Our target is a DUF4440 domain-containing protein from Actinomycetota, possibly just one domain of it. The site combines a partly hydrophobic helix, neighbouring strands and proline-rich loops.

Here is the target: MDATAGIHEGNEKFKRAVREADSATPPSLYTRDGKILPPNADAVSGSDSIADFWESFFELGITEARPVTQEVIPMGEYALEVGEFSVFSKDDLVDRGKIMVLWKKEDGVWKMHRDTWNSSVPLPEP

And here is our starting binder, a nanobody: QVQLQESGGGLVQPGGSLRLSCAASGRTSSLFAYGWFRQAPGKGREFVASIRGDGGRTDYTDSVKGRFTISRDNAKNTMYLQMNNLKPEDTATYYCARGLAFMNLPSTPGYLHWGQGTQVTVSS

Computed backbone of the complex, before any changes:
């Protein structure tokens, strides 16, 4: 499966996990040594910690995430995805921004290796 | 179901002190952020203070700087607001709130869980 198709499939699984508040599946969407690199927080690595991250996310009431891929740069067994995201609590937009995700083909399956994003919502003025 | 519960409000004379508590149910996480907001009758909800789940960054609105202190006790899953040198203008219903640390903490859209509020009245 080429990188673009593999990334699309991975993103569809991720979107489904969010809609279903499934914190058990997301660790398998990352490589064995994959990391989540959120803004304003420490990096998250390891299956238990990745599950814990997504469980916190769902506990706060996030019900939908919409990644939109704009660019895929294949680099052999790796591929760089650049795009945008939006996240919702029910029908309310909670955050939007940009993603840059390094994907890696692991055991024939494209998985997130380094998952990073940052918000495009301006900080409140002082 | 209530996920945040405020306590510690009451009636106090000007110059007095109160300590508000916000007990959170559920797990603790360094990914959470906590805030206090207040609403006086006929006014909008106003940001007061916030603290990140890791206990690092705090923020305060200008009118409370030097008088109010926000803190957390991770073992008790509880956030506090120590309010000193209270003024009649501090009279309001105080709400605690919880959101994610990577969101815009001084604004209400970044907070997804809200308490029911506790009344603080400073008699003039």
């Amino acid at each position: 499966m080429d990188a673009t198709a593999g990334i699309h499939e991975g993103n569809e699984k991720f979107k489904r996990a969010v809609r279903e508040a499934d914190s058990a599946t997301p660790p398998s969407l990352y490589t064995r040594d994959g990391k989540i690199l959120p803004p304003n927080a420490d990096a998250v690595s390891g299956s238990d910690s990745i599950a814990d991250f997504w469980e916190s996310f769902f506990e706060l009431g996030i019900t939908e995430a919409r990644p939109v891929t704009q660019e895929v740069i294949p680099m052999g067994e790796y591929a760089l995805e650049v795009g945008e995201f939006s996240v919702f609590s029910k029908d309310d937009l909670v955050d939007r921004g940009k993603i840059m995700v390094l994907w890696k083909k692991e055991d024939g399956v494209w998985k997130m290796h380094r998952d990073t994003w940052n918000s495009s919502v301006p900080l409140p003025e002082p | 179901q209530v996920q945040l519960q405020e306590s510690g409000g009451g009636l106090v004379q000007p110059g007095g002190s109160l300590r508000l508590s916000c007990a959170a149910s559920g797990r603790t996480s360094s990914l959470f952020a906590y805030g206090w907001f207040r609403q006086a009758p006929g006014k909008g909800r106003e940001f007061v203070a916030s603290i990140r789940g890791d206990g690092g960054r705090t923020d305060y609105t200008d009118s409370v700087k030097g008088r109010f202190t926000i803190s957390r006790d991770n073992a008790k899953n509880t956030m506090y607001l120590q309010m000193n040198n209270l003024k009649p203008e501090d009279t309001a219903t105080y709400y605690c709130a919880r959101g994610l640390a990577f969101m815009n903490l001084p604004s209400t859209p970044g907070y997804l869980h809200w308490g029911q509020g506790t009344q603080v009245t400073v008699s003039s």

Numbering runs sequentially along each chain, without an antibody scheme, and replacements are always in the binder. Every structure and binding effect here is computed, not measured. We compare each candidate with the parent, the best design so far.

## Candidate 1

The predicted effect of p.Ser29Thr/p.Phe102Thr on binding is an improvement. In CDR3, Phe102 lies against target Pro38, Pro39, Phe53, Phe57 and Trp117; threonine keeps only Pro39, while binder Ala101 gains a backbone hydrogen bond to target Asn40. Position 29, in CDR1, remains peripheral. Perhaps a smaller side chain lets CDR3 settle, but we cannot separate the replacements. Both carry forward.

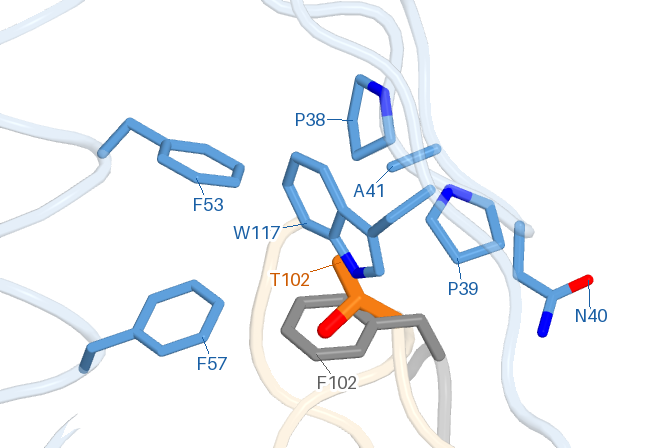
Here is p.Phe102Thr, old side chain gray and new orange, with target residues including Pro39, Asn40 and Phe53 in blue. These views use one predicted model apiece and draw its polar contacts as dashes; a bond that most other predictions lack is treated as absent in the text.

## Candidate 2

With p.Met103Tyr, modelled engagement of the target wanes. This CDR3 methionine touches target Asp95, and tyrosine adds Val94, but the backbone bond to target Asn40 disappears. The rigid ring may shift the loop. We keep methionine.

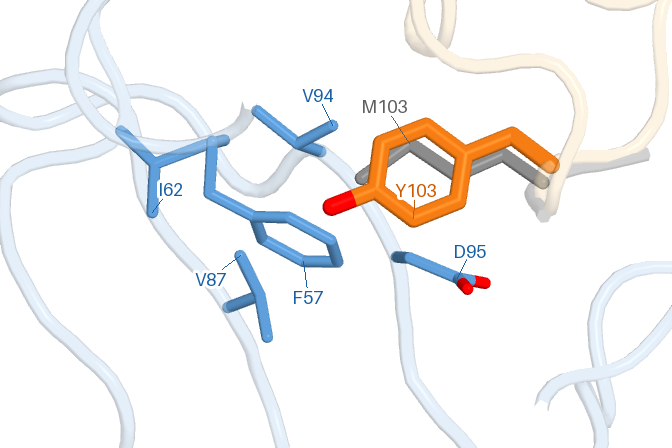
We see p.Met103Tyr beside target Phe57, Val94 and Asp95.

## Candidate 3

The prediction classes p.Phe32His as strongly affinity-reducing. In CDR1, histidine keeps phenylalanine's contacts with target Ser56 and Leu60 and adds a hydrogen bond to the Ser56 backbone. However, binder Arg27 loses contacts, and binder Asp54 approaches the like-charged target Asp42. A polar ring may also cover the leucine less well. The parent stays.

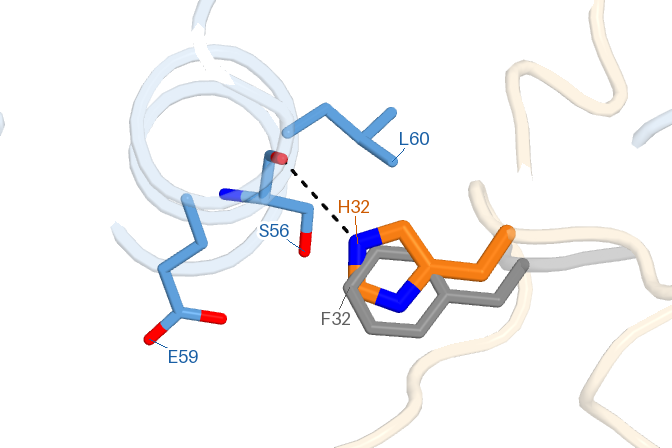
Target Ser56, Glu59 and Leu60 appear with p.Phe32His.

## Candidate 4

In the presence of p.Ala101Pro/p.Leu112Lys, predicted binding appears greatly diminished. No reliable pose emerges, so we can only reason from the parent, which we keep. Proline could disturb the backbone bond from CDR3 to target Asn40, and lysine would bring a charge where leucine meets hydrophobic target Leu60, Ile62 and Val94.

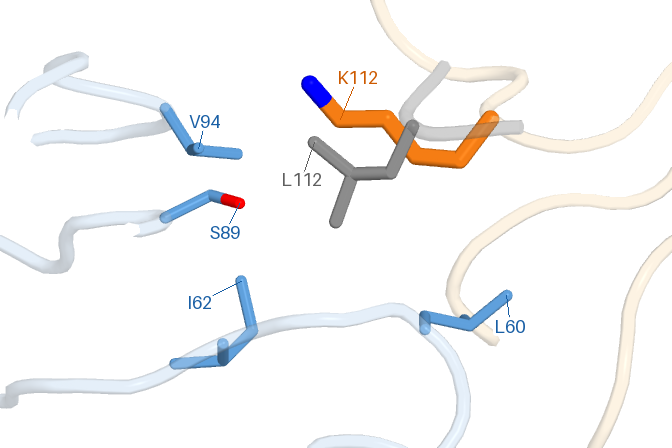
This view places p.Leu112Lys with target Leu60, Ile62 and Val94.

## Candidate 5

For p.Pro106Phe/p.Gly110Gln, the computed change in binding is an increase. Proline rests on target Pro124, whereas phenylalanine covers Leu123 as well. Glycine only grazes target Val94, whereas glutamine hydrogen-bonds to its backbone. Nearby, binder Thr102 takes over the bond to target Asn40. Either the wider hydrophobic cover or the new polar anchor could help, and both CDR3 replacements carry forward.

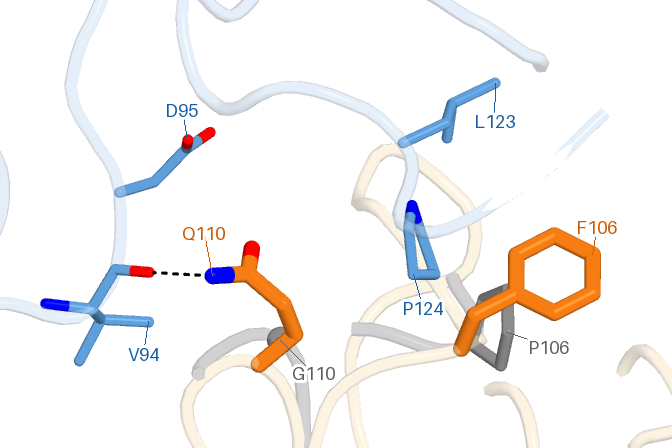
Here is p.Pro106Phe/p.Gly110Gln with target Val94, Asp95, Leu123 and Pro124.

## Candidate 6

Introduced into this parent, p.Leu100His is an improvement for predicted binding. The CDR3 leucine sits against Ser56, Phe57 and Leu60 on the target helix. Histidine keeps these, reaches Phe53 and hydrogen-bonds to Ser56. A compact polar ring plausibly suits a serine set among aromatic residues. Histidine joins the parent.

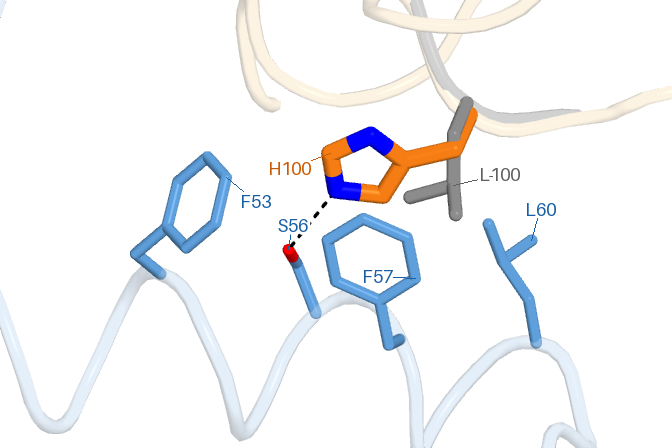
We see p.Leu100His with target Phe53, Ser56, Phe57 and Leu60.

## Candidate 7

The expected effect of p.Leu31Trp/p.His100Tyr on binding is a reduction. In CDR1, tryptophan retains leucine's contacts with target Asp52, Phe53 and Ser56 and extends to Ala41 and Val44. Tyrosine packs much as histidine does, but its hydrogen bond goes to the target Phe53 backbone instead of Ser56. That exchange, or the added bulk, may be costly. We keep neither.

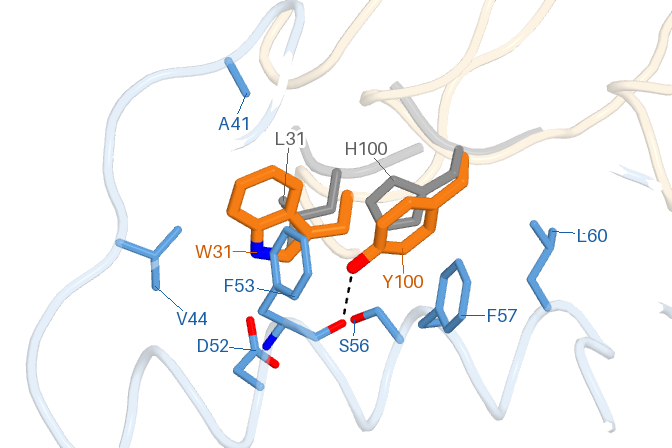
Target Ala41, Val44, Phe53 and Ser56 appear with p.Leu31Trp/p.His100Tyr.

## Candidate 8

With p.Phe32Lys/p.Met103Val, predicted engagement falls sharply, and the binder cannot be placed with confidence. In the parent, Phe32 covers target Ser56, Glu59 and Leu60, while Met103 spans target Phe57 and Val94. Lysine gives up the aromatic face, and valine may be too short to bridge that gap. The parent stands.

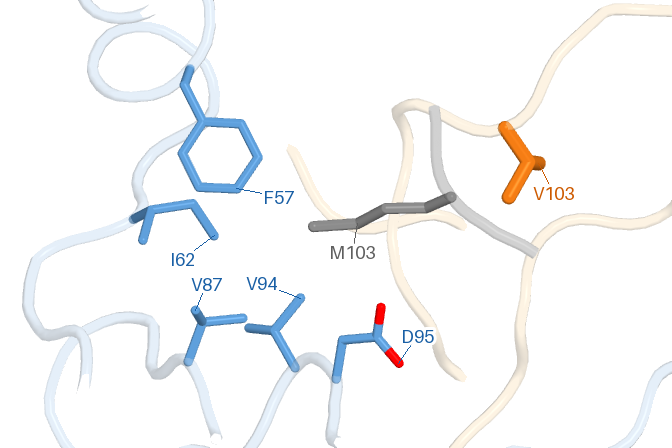
This view shows p.Met103Val with target Phe57, Ile62 and Val94.

## Candidate 9

The pair p.Thr102Trp/p.Pro109Trp is computed to be strongly affinity-reducing. Tryptophan at 102 reaches beyond threonine's partners to target Phe57, Phe85, Asp95 and Trp117. At 109, also in CDR3, a glancing proline contact becomes packing against target Leu93, Val94, Asp95 and Val121. These gains do not explain the loss, though crowding might. We drop both.

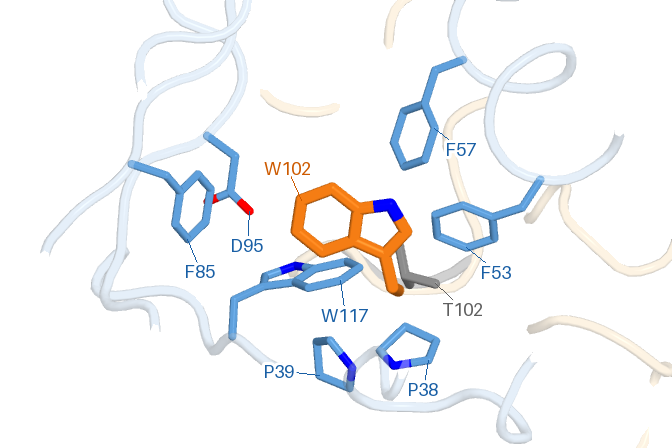
Here is p.Thr102Trp among target Phe53, Phe57, Phe85 and Trp117.

## Candidate 10

In the presence of p.Pro109Tyr, modelled binding appears essentially unaffected. Proline skims target Leu93 and Val94; tyrosine lies against Val94 and Val121, and binder Gln110 gains a hydrogen bond to target Asp95. There seems to be room for a ring but little reward, so proline stays.

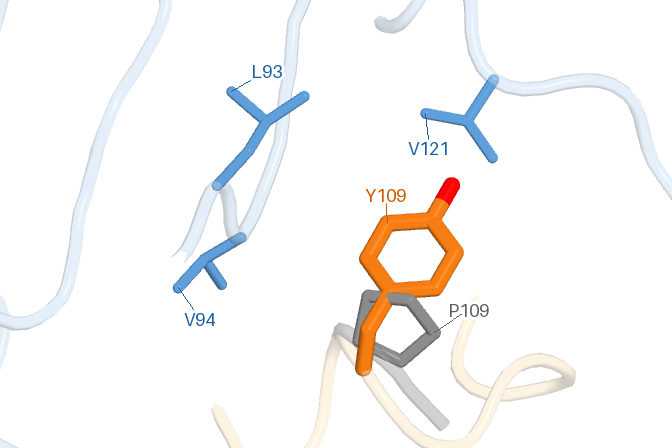
We see p.Pro109Tyr beside target Leu93, Val94 and Val121.

## Candidate 11

For p.Phe106Leu/p.His113Arg, the predicted change in binding is a decrease. Leucine keeps target Pro124 but loses Leu123. Arginine, at the end of CDR3, preserves histidine's hydrogen bond to the target Leu60 backbone but no longer packs against that residue. Either loss of nonpolar contact could matter, and we retain the parent.

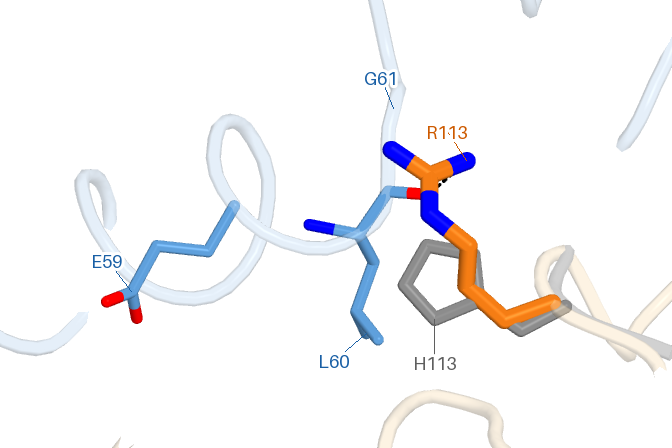
Target Glu59, Leu60 and Gly61 appear with p.His113Arg.

## Candidate 12

Introduced together, p.Thr102Phe/p.Gln110Arg are a large setback for expected binding. Phenylalanine regains target Phe57 and Trp117, while binder Met103 loses its own contact with that Phe57. Arginine keeps the bond to the target Val94 backbone and adds a salt bridge to Asp95. Bulk at 102 may displace its neighbour, although arginine could also be responsible. Neither carries forward.

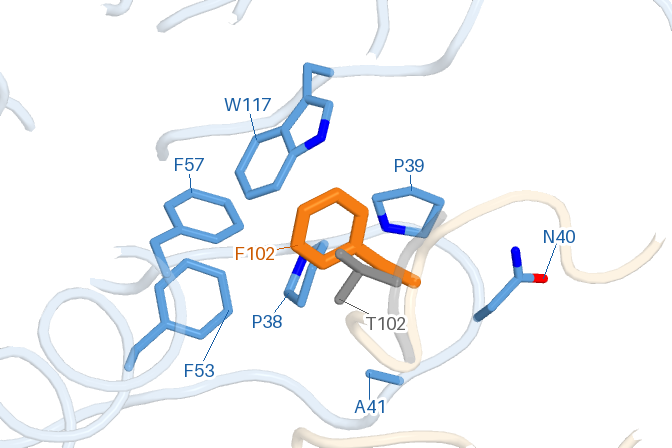
This view shows p.Thr102Phe with target Pro39, Phe53, Phe57 and Trp117.

## Candidate 13

The computed effect of p.Leu31Ala/p.Leu112Pro on binding is a reduction. Alanine surrenders leucine's packing on the target helix and merely brushes Ser56. Proline holds target Leu60 but loses Ile62 and Val94. Both remove hydrophobic surface, a likely cost, so the leucines stay.

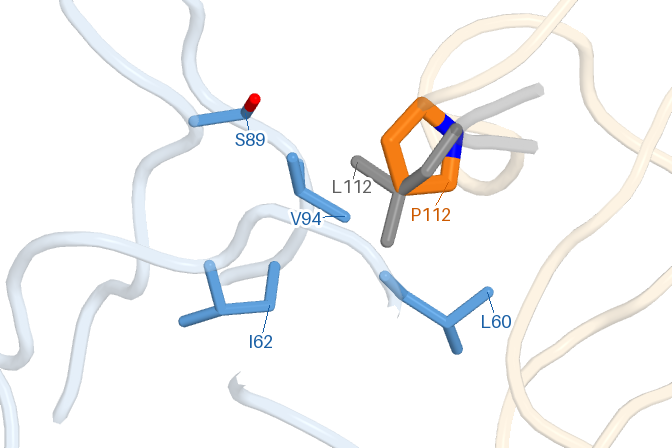
Here is p.Leu112Pro with target Leu60, Ile62 and Val94.

## Candidate 14

With p.Thr102Asn/p.Phe106Pro, modelled engagement weakens. Asparagine keeps target Pro39 and the backbone bond to Asn40 but loses Pro38 and Phe53, perhaps for want of threonine's methyl group. Proline gives up target Leu123. Either could account for the decline, and the parent is unchanged.

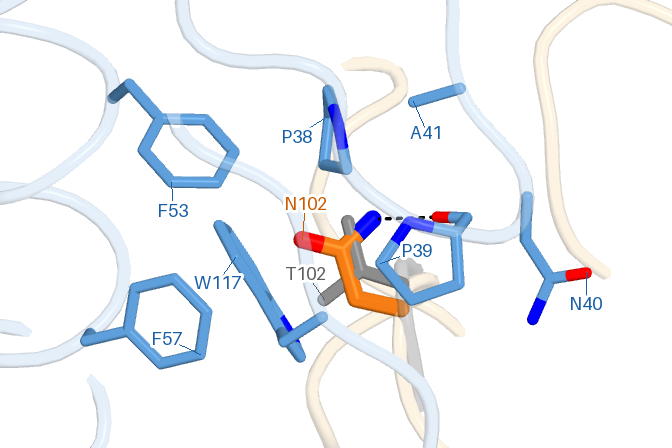
We see p.Thr102Asn beside target Pro38, Pro39, Asn40 and Phe53.

## Candidate 15

The prediction classes p.Met103Phe/p.Asn104Ser as roughly affinity-neutral. Phenylalanine keeps methionine's contacts with target Phe57 and Val94, adding Asp95 and a backbone bond to Asn40. Serine loses asparagine's hydrogen bond to the target Val121 backbone, and binder Gln110 loses its bond to target Val94. Gains and losses may cancel. We keep the parent.

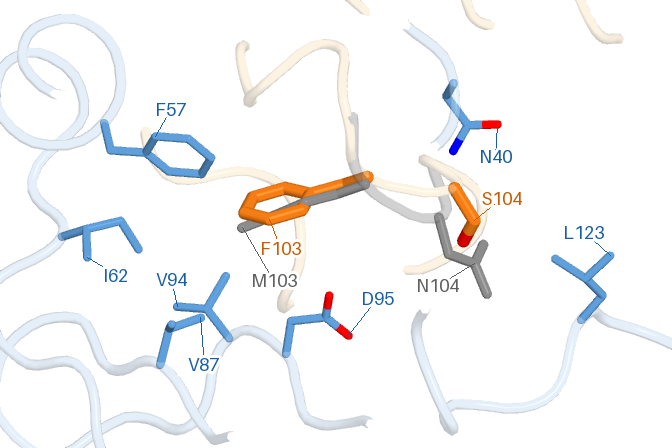
Target Asn40, Phe57, Val94 and Leu123 appear with p.Met103Phe/p.Asn104Ser.

## What this target wants

Our best design is candidate 6, carrying p.Ser29Thr/p.Leu100His/p.Phe102Thr/p.Pro106Phe/p.Gly110Gln. It is predicted to bind far better than the start, with a confidently modelled interface.

Here is its sequence: QVQLQESGGGLVQPGGSLRLSCAASGRTTSLFAYGWFRQAPGKGREFVASIRGDGGRTDYTDSVKGRFTISRDNAKNTMYLQMNNLKPEDTATYYCARGHATMNLFSTPQYLHWGQGTQVTVSS

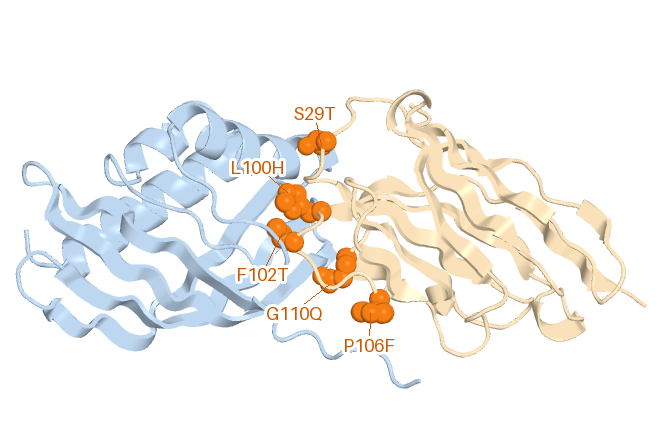
The whole complex shows the target in pale blue, the binder in pale orange and the changed side chains as orange spheres.

Along the target helix, the predictions favor hydrophobic cover from binder Leu31, Phe32 and Leu112, and a compact hydrogen-bonding ring at 100, our only gain isolated to one replacement. Binder Arg27 pairs with target Asp52 and Glu59, and binder His113 holds target Leu60.

Elsewhere in CDR3, they favor a small threonine at 102, a nonpolar side chain such as methionine at 103, and an aromatic at 106 over target Leu123 and Pro124. Binder Asn104 and Gln110 supply hydrogen bonds to the target backbone.

Much of this evidence comes from paired replacements, but the predictions argue against large rings at 102, tyrosine at 103, polar residues at 32, lysine or proline at 112, and smaller side chains at 106. They favor side chains that fit their patch of the target over those that simply touch more of it.